Biochemist: What is the target, and where does the binder sit?

Structural biologist: It is an ImmA/IrrE family metallo-endopeptidase from Timonella senegalensis. The binder, a nanobody, lies against several helices, a short strand and nearby loops, where acidic side chains mix with aromatic and aliphatic ones. All structures and binding effects here are computed rather than measured, and may be mistaken.

Biochemist: The target sequence is: MHNLLAHAASLGCRVYFFPMPDDWEGYFDSSDAIVINSRMTEPYQREVLAHELGHAWHGHDWRHPHDQERDERQADLYAARLLISPTEYALAEAICEHPAAIARELAISTDLVTIWQDWLHRQRIPA

The starting nanobody, numbered sequentially along its chain, is: EVQLVESGGGLVQTGDSLRLSCAASGSISIRHTAAWFRQAPGKQRELVARVKLFGRTEYADFAKVRFTISRDTAKQTVYLQMSSLRPEDTAVYYCAVSQRPQYYWGQGTQVTVSS

A model of the two together, with the target as the first chain:
Amino acid sequence: MHNLLAHAASLGCRVYFFPMPDDWEGYFDSSDAIVINSRMTEPYQREVLAHELGHAWHGHDWRHPHDQERDERQADLYAARLLISPTEYALAEAICEHPAAIARELAISTDLVTIWQDWLHRQRIPA
Amino acid sequence: EVQLVESGGGLVQTGDSLRLSCAASGSISIRHTAAWFRQAPGKQRELVARVKLFGRTEYADFAKVRFTISRDTAKQTVYLQMSSLRPEDTAVYYCAVSQRPQYYWGQGTQVTVSS
Repeated sequence: MHNLLAHAASLGCRVYFFPMPDDWEGYFDSSDAIVINSRMTEPYQREVLAHELGHAWHGHDWRHPHDQERDERQADLYAARLLISPTEYALAEAICEHPAAIARELAISTDLVTIWQDWLHRQRIPA
Repeated sequence: EVQLVESGGGLVQTGDSLRLSCAASGSISIRHTAAWFRQAPGKQRELVARVKLFGRTEYADFAKVRFTISRDTAKQTVYLQMSSLRPEDTAVYYCAVSQRPQYYWGQGTQVTVSS
């Protein structure tokens, strides 16, 4: 959590933790505030914060979206690259290549590993 | 305009399986929270299952073994696979999707399980 809060500060963002209904995870306000549901587990708060930092980095505005699906894909990839160390990933992969096993080793959601793998694969394929 | 359209409901026998679908149309992403709720006559609407950002899932106790929530973001569709259906599963099933700060509901699909 400390590293993610430092990253938020570097983007000029304040992070607020408030209790929210279970259906809500968090959001970026399109300016300089991120709200995270304090009812979530701390590991999941980190994943949601990383996703919202992706919106902040890209300057996404939920009130005037050009392409919401593209914006969400960009935020997801940003979160994966922020949360996954290439060195720690390589060590986890050496134990077991299965995405769920890697996710267990890294203590993150399996979808984040899959997003990261898909990104890494695209980097190896010429345009 | 954003719409959620549920399908796959119907009349089935005890022990049968059904797959409910929720198609999202319009300018919406289903990557955040998507959920299935149900409401039986005379009862309060209750959560069945929820899939959250990055694929984390939550299930009501009655659903943990018999039901599976999933989604296909390429098709913008949320699914509920129901197996070993029982008469007490009879309800209107509603899809809901969060696209922060917006929250959308479908119209519901009837599931009726006869003994």

True or false: K52F, Q99T and R100N together strengthen binding.

Structural biologist: False; predicted binding is essentially unchanged, so the start remains the running best. In CDR3, N100 gives up arginine's salt bridge to target E25 and its packing on W24 and Y27, but hydrogen-bonds to the E25 backbone. In CDR2, F52 keeps contact with target Y44 and adds E25, while position 99 stays peripheral. New contacts nearby, including binder P101 with target W24, may offset the losses.

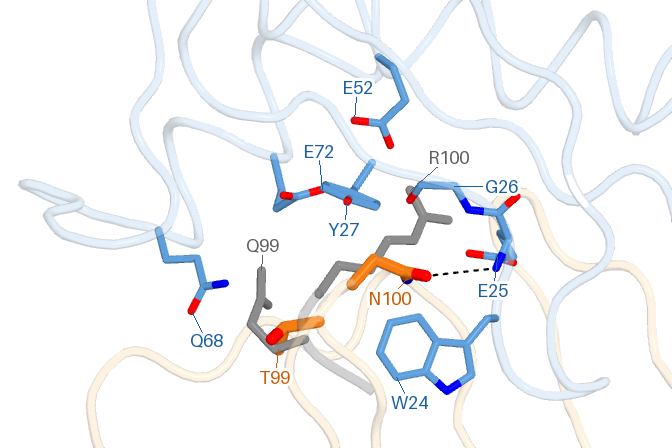
R100N and Q99T near target W24, E25, Y27 and Q68, with old side chains gray, new ones orange and target residues blue. The close-ups each come from a single predicted structure, whose polar contacts are dashed; the text goes by what most predictions agree on, which may be fewer bonds.

Biochemist: Is L53I a gain or a loss?

Structural biologist: A predicted loss. This CDR2 leucine rests against target V48 and H51, while its backbone hydrogen-bonds to E25 and Y44. Isoleucine packs against E25 and H51 but loses V48 and the Y44 bond. Branching closer to the backbone probably fits less well here.

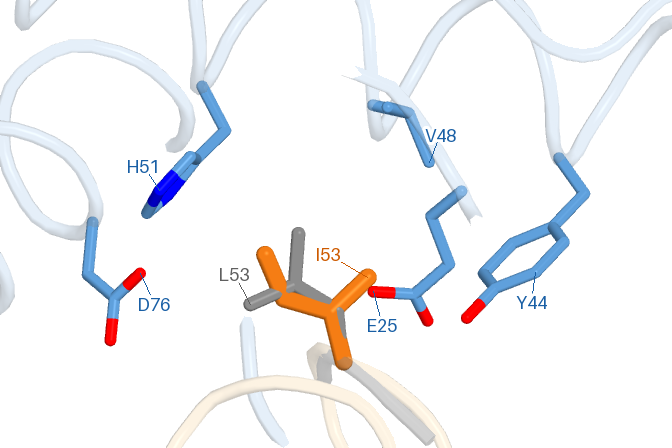
L53I among target E25, Y44, V48 and H51.

Biochemist: What verdict would you give F54Y?

Structural biologist: Strongly unfavourable in the prediction. F54, in CDR2, nestles among target E47, H51, D76, L112 and I115. The variant cannot be placed reliably, so its contacts are unknown. The added hydroxyl may be too bulky or too costly to bury.

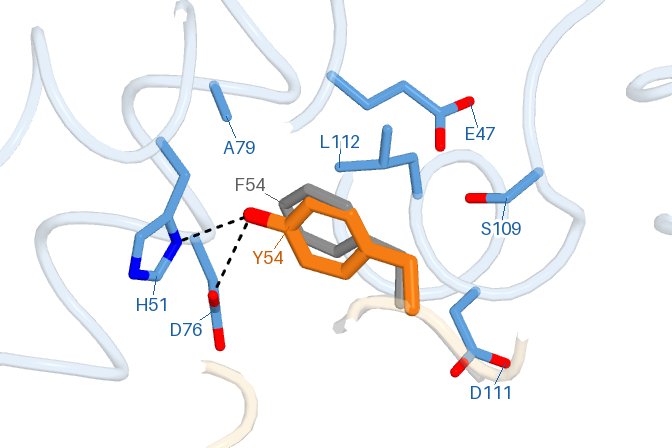
F54Y with target E47, H51, D76 and L112.

Biochemist: Tighter or looser binding after L53W?

Structural biologist: Much looser, as modelled. No dependable arrangement of the complex emerges. I suspect the space leucine occupies beside target V48 and H51 cannot hold an indole ring.

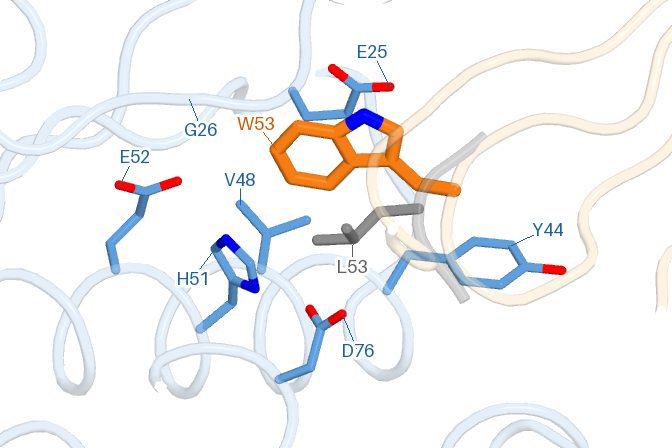
L53W beside target Y44, V48 and H51.

Biochemist: True or false: L53H, G55S and R100K improve binding.

Structural biologist: False; computed binding is far weaker. Binder H53 loses target V48, and K100 lacks the E25 salt bridge. In CDR2, S55 hydrogen-bonds to target D111, as the glycine backbone did. Binder F54 also slips away from target H51. A polar ring may be a poor replacement for leucine, but this trial cannot separate the substitutions.

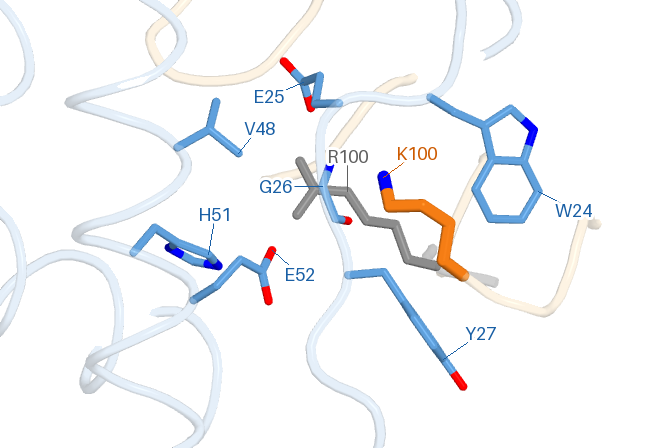
R100K near target W24, E25, G26 and Y27.

Biochemist: Do L53I, R56Q and Y103R amount to a gain or a loss?

Structural biologist: A large predicted loss. Isoleucine again misses target V48. In CDR2, Q56 stays against target Y44 but loses arginine's salt bridge to E47 and hydrogen bond to S109. In CDR3, R103 replaces tyrosine's hydrogen bond and packing at target D23 with a salt bridge, which apparently cannot compensate.

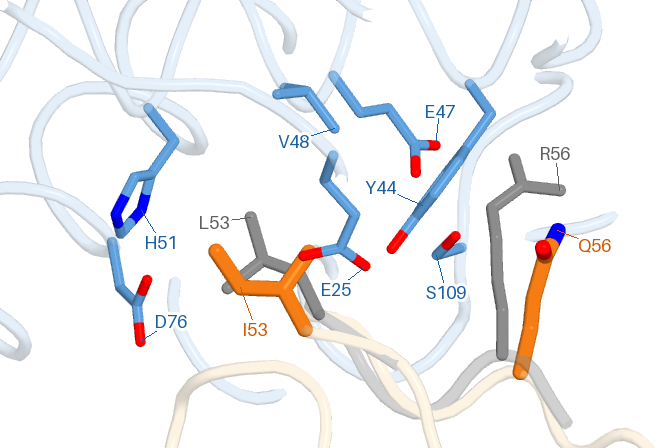
L53I and R56Q with target Y44, E47, V48 and S109.

Biochemist: Your verdict on H32Y, K52G and R100G?

Structural biologist: Unfavourable; expected binding falls sharply, and the variant has no trustworthy placement. In the running best, H32 in CDR1 hydrogen-bonds to target E25, H51 and E72, binder K52 touches target Y44, and binder R100 lies along target W24 to Y27. Removing long basic side chains while enlarging the histidine plausibly disrupts that fit.

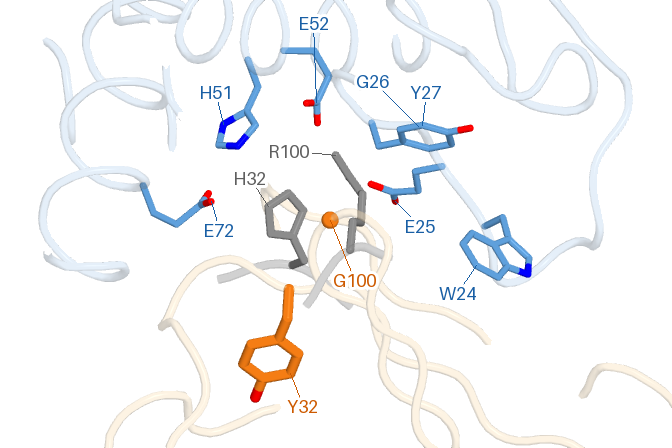
R100G and H32Y near target W24, E25, H51 and E72.

Biochemist: Tighter or looser with H32R?

Structural biologist: Tighter, by prediction, and it becomes the running best. Histidine's hydrogen bonds to target E25 and E72 become salt bridges. Arginine also pairs with target E52, bonds to the G26 backbone and keeps the H51 bond. A long, positively charged side chain seems well matched to this cluster of glutamates.

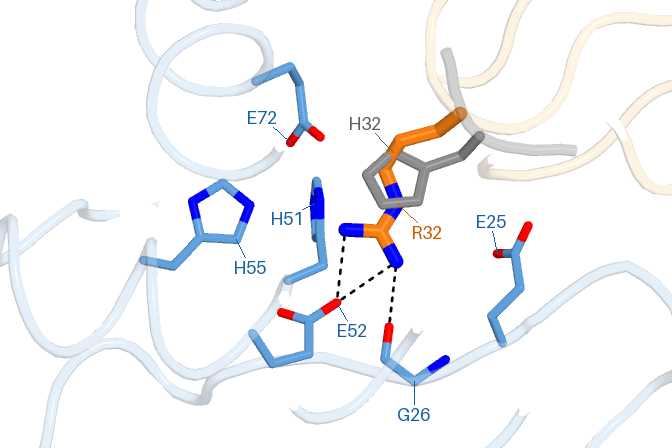
H32R among target E25, H51, E52 and E72.

Biochemist: True or false: adding S29M, R31Q and F54P strengthens binding.

Structural biologist: False; modelled binding is far weaker, with no reliable geometry. In CDR1 of the running best, S29 hydrogen-bonds to target E69, and R31 forms salt bridges with target E69 and D76. The substitutions remove that hydroxyl, that charge and the binder's F54 ring, and any of these could matter.

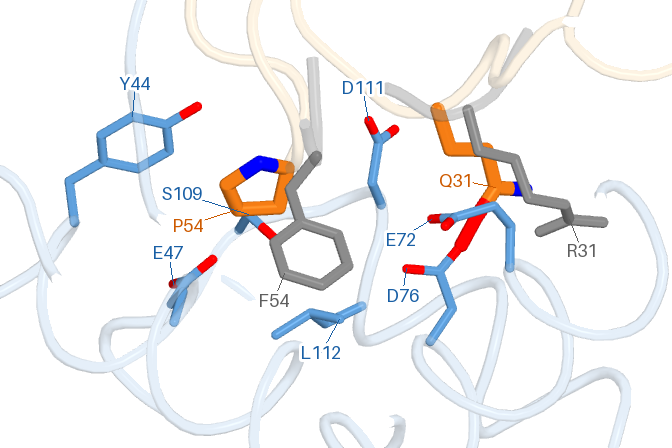
F54P and R31Q with target E47, E72, D76 and L112.

Biochemist: Gain or loss for S29Q, R32K and Y103F?

Structural biologist: A heavy loss in the prediction, and the new contacts are too uncertain to describe. Lysine keeps the charge but cannot spread hydrogen bonds as widely as arginine. Phenylalanine lacks the hydroxyl that presumably bonds to target D23, and glutamine needs more room than serine beside target E69. Their separate effects are unknown.

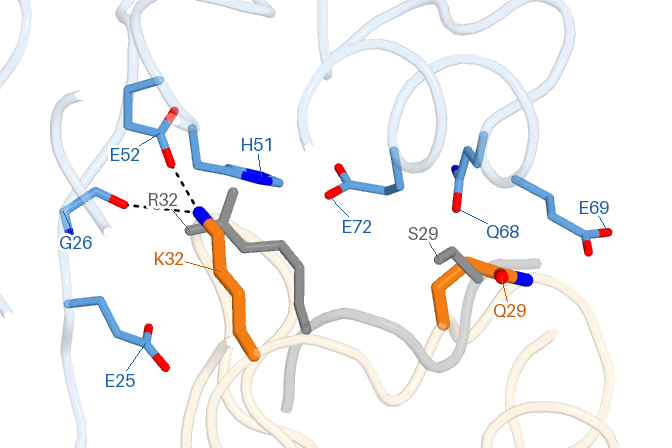
R32K and S29Q near target E25, E52, E69 and E72.

Biochemist: How do you judge S29D, F54L and R56K?

Structural biologist: Very unfavourable for predicted binding, again without a credible placement. Aspartate would bring negative charge toward target E69 and E72. Leucine may underfill the phenylalanine's space, and lysine may not reproduce arginine's links to target E47 and S109.

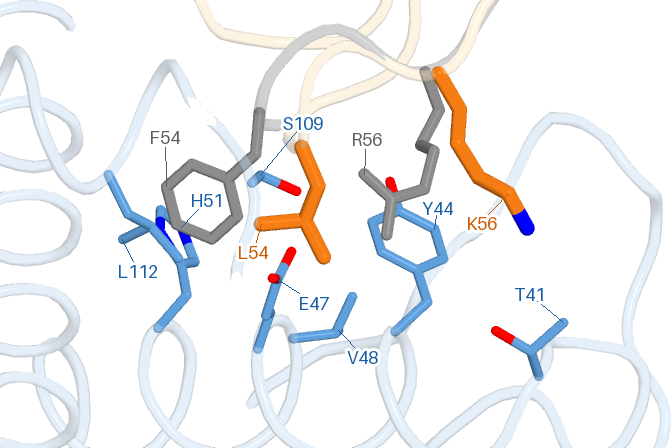
F54L and R56K, laid onto the earlier design's pose, with target Y44, E47, H51, S109 and L112.

Biochemist: Tighter or looser after S98G?

Structural biologist: Tighter, as computed, so it joins H32R in the running best. Neither serine nor glycine at this CDR3 position makes lasting contact with the target. Nearby, binder Q99 gains a hydrogen bond to the target's G26 backbone, and binder R100 trades target Y27 and W62 for P21. Glycine may let the loop settle differently, an indirect effect the contacts cannot establish.

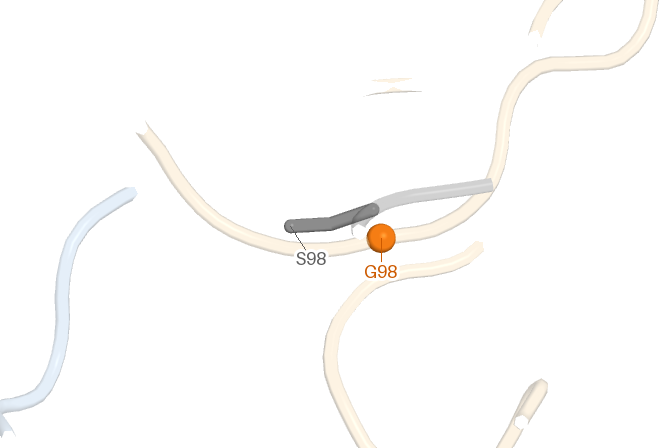
S98G, with no target residue close enough to be drawn.

Biochemist: True or false: R32E strengthens binding.

Structural biologist: False; predicted binding gets much weaker. The salt bridges to target E25 and E52 disappear, and the new carboxylate sits close to target E52 and E72. The likely repulsion supports the idea that this spot favors positive charge.

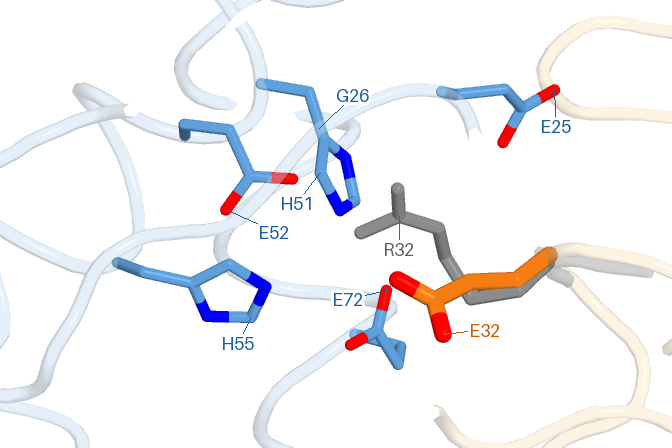
R32E among target E25, H51, E52 and E72.

Biochemist: Are I28V, G55N and P101L a gain or a loss?

Structural biologist: A predicted gain, and all three pass into the running best. In CDR3, proline has no persistent target contact, whereas leucine reaches a hydrophobic patch of target M20, W24 and Y27. Binder N55 keeps a hydrogen bond to target D111 and adds packing there. Position 28, in CDR1, only grazes target Q68 and E69 either way. Covering the patch is an attractive explanation, though the substitutions arrive together.

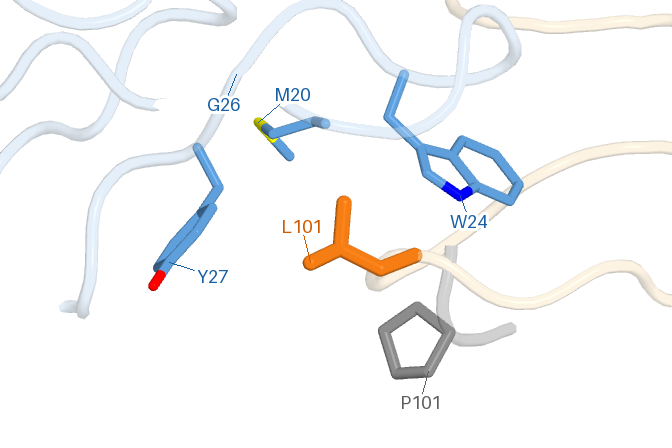
P101L beside target M20, W24 and Y27.

Biochemist: What is the verdict on S27R?

Structural biologist: Neutral; computed binding is about flat, and the running best stands. This CDR1 serine only brushes target H66 and Q68. Arginine leans against target P65 without forming a salt bridge, so extra charge at this edge seems to offer little.

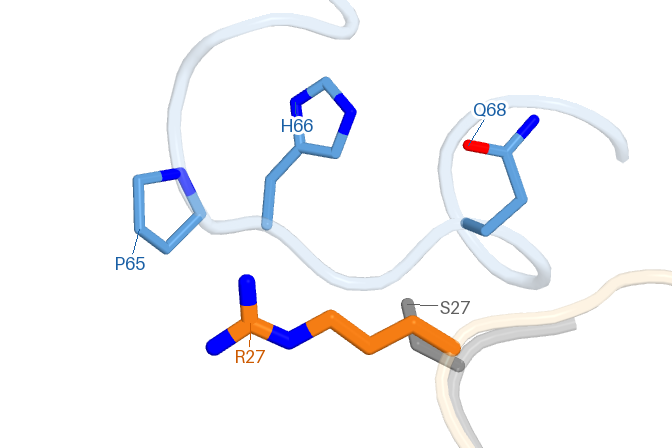
S27R near target P65, H66 and Q68.

Biochemist: Tighter or looser with L101G?

Structural biologist: Looser, in the prediction. Glycine gives up leucine's packing against target M20, W24 and Y27, leaving a faint touch on W24. Binder R50 also loses its salt bridge to target D23. This isolates position 101 and suggests that leucine contributes to the earlier gain.

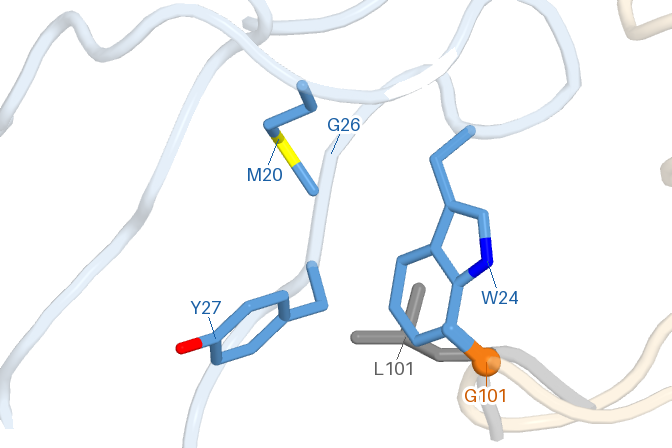
L101G beside target M20, W24 and Y27.

Biochemist: True or false: S29F improves binding.

Structural biologist: False; modelled binding is far weaker. Phenylalanine lies against target Q68 and E72 but cannot make serine's hydrogen bond to E69. Binder R31 and R32 also lose packing against target E69 and E72 respectively, so the ring may be displacing its neighbours.

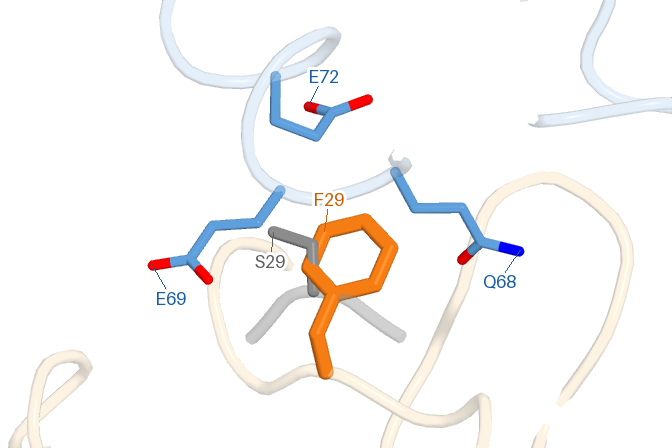
S29F with target Q68, E69 and E72.

Biochemist: Which design is best overall?

Structural biologist: The one carrying I28V, H32R, G55N, S98G and P101L. It is predicted to bind far better than the start, and its interface is modelled with confidence.

Its sequence is: EVQLVESGGGLVQTGDSLRLSCAASGSVSIRRTAAWFRQAPGKQRELVARVKLFNRTEYADFAKVRFTISRDTAKQTVYLQMSSLRPEDTAVYYCAVGQRLQYYWGQGTQVTVSS

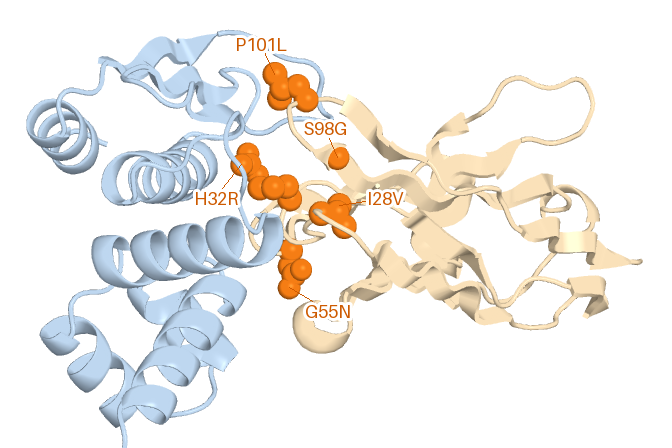
The whole final complex, with the target pale blue, the binder pale orange and side chains that differ from the start as orange spheres.

Biochemist: So what does this target want from a binder?

Structural biologist: The predictions favor positive charge placed directly against target carboxylates: binder R32 at E25 and E52, and binder R31 at E69 and D76, though R31 is never varied alone. They also favor closely fitting hydrophobic side chains: leucine at binder position 53 against target V48 and H51, phenylalanine at 54 against L112 and I115, and leucine at 101 over M20, W24 and Y27.

Around these, they favor a small hydrogen-bonding serine at binder position 29 and glycine at 98. Binder N55 meets target D111, and binder R50 and Y103 hold target D23, but their individual worth is untested. The substitutions to avoid, on these predictions, are an acid at 32, a bulky ring at 29, isoleucine or tryptophan at 53, tyrosine at 54 and glycine at 101.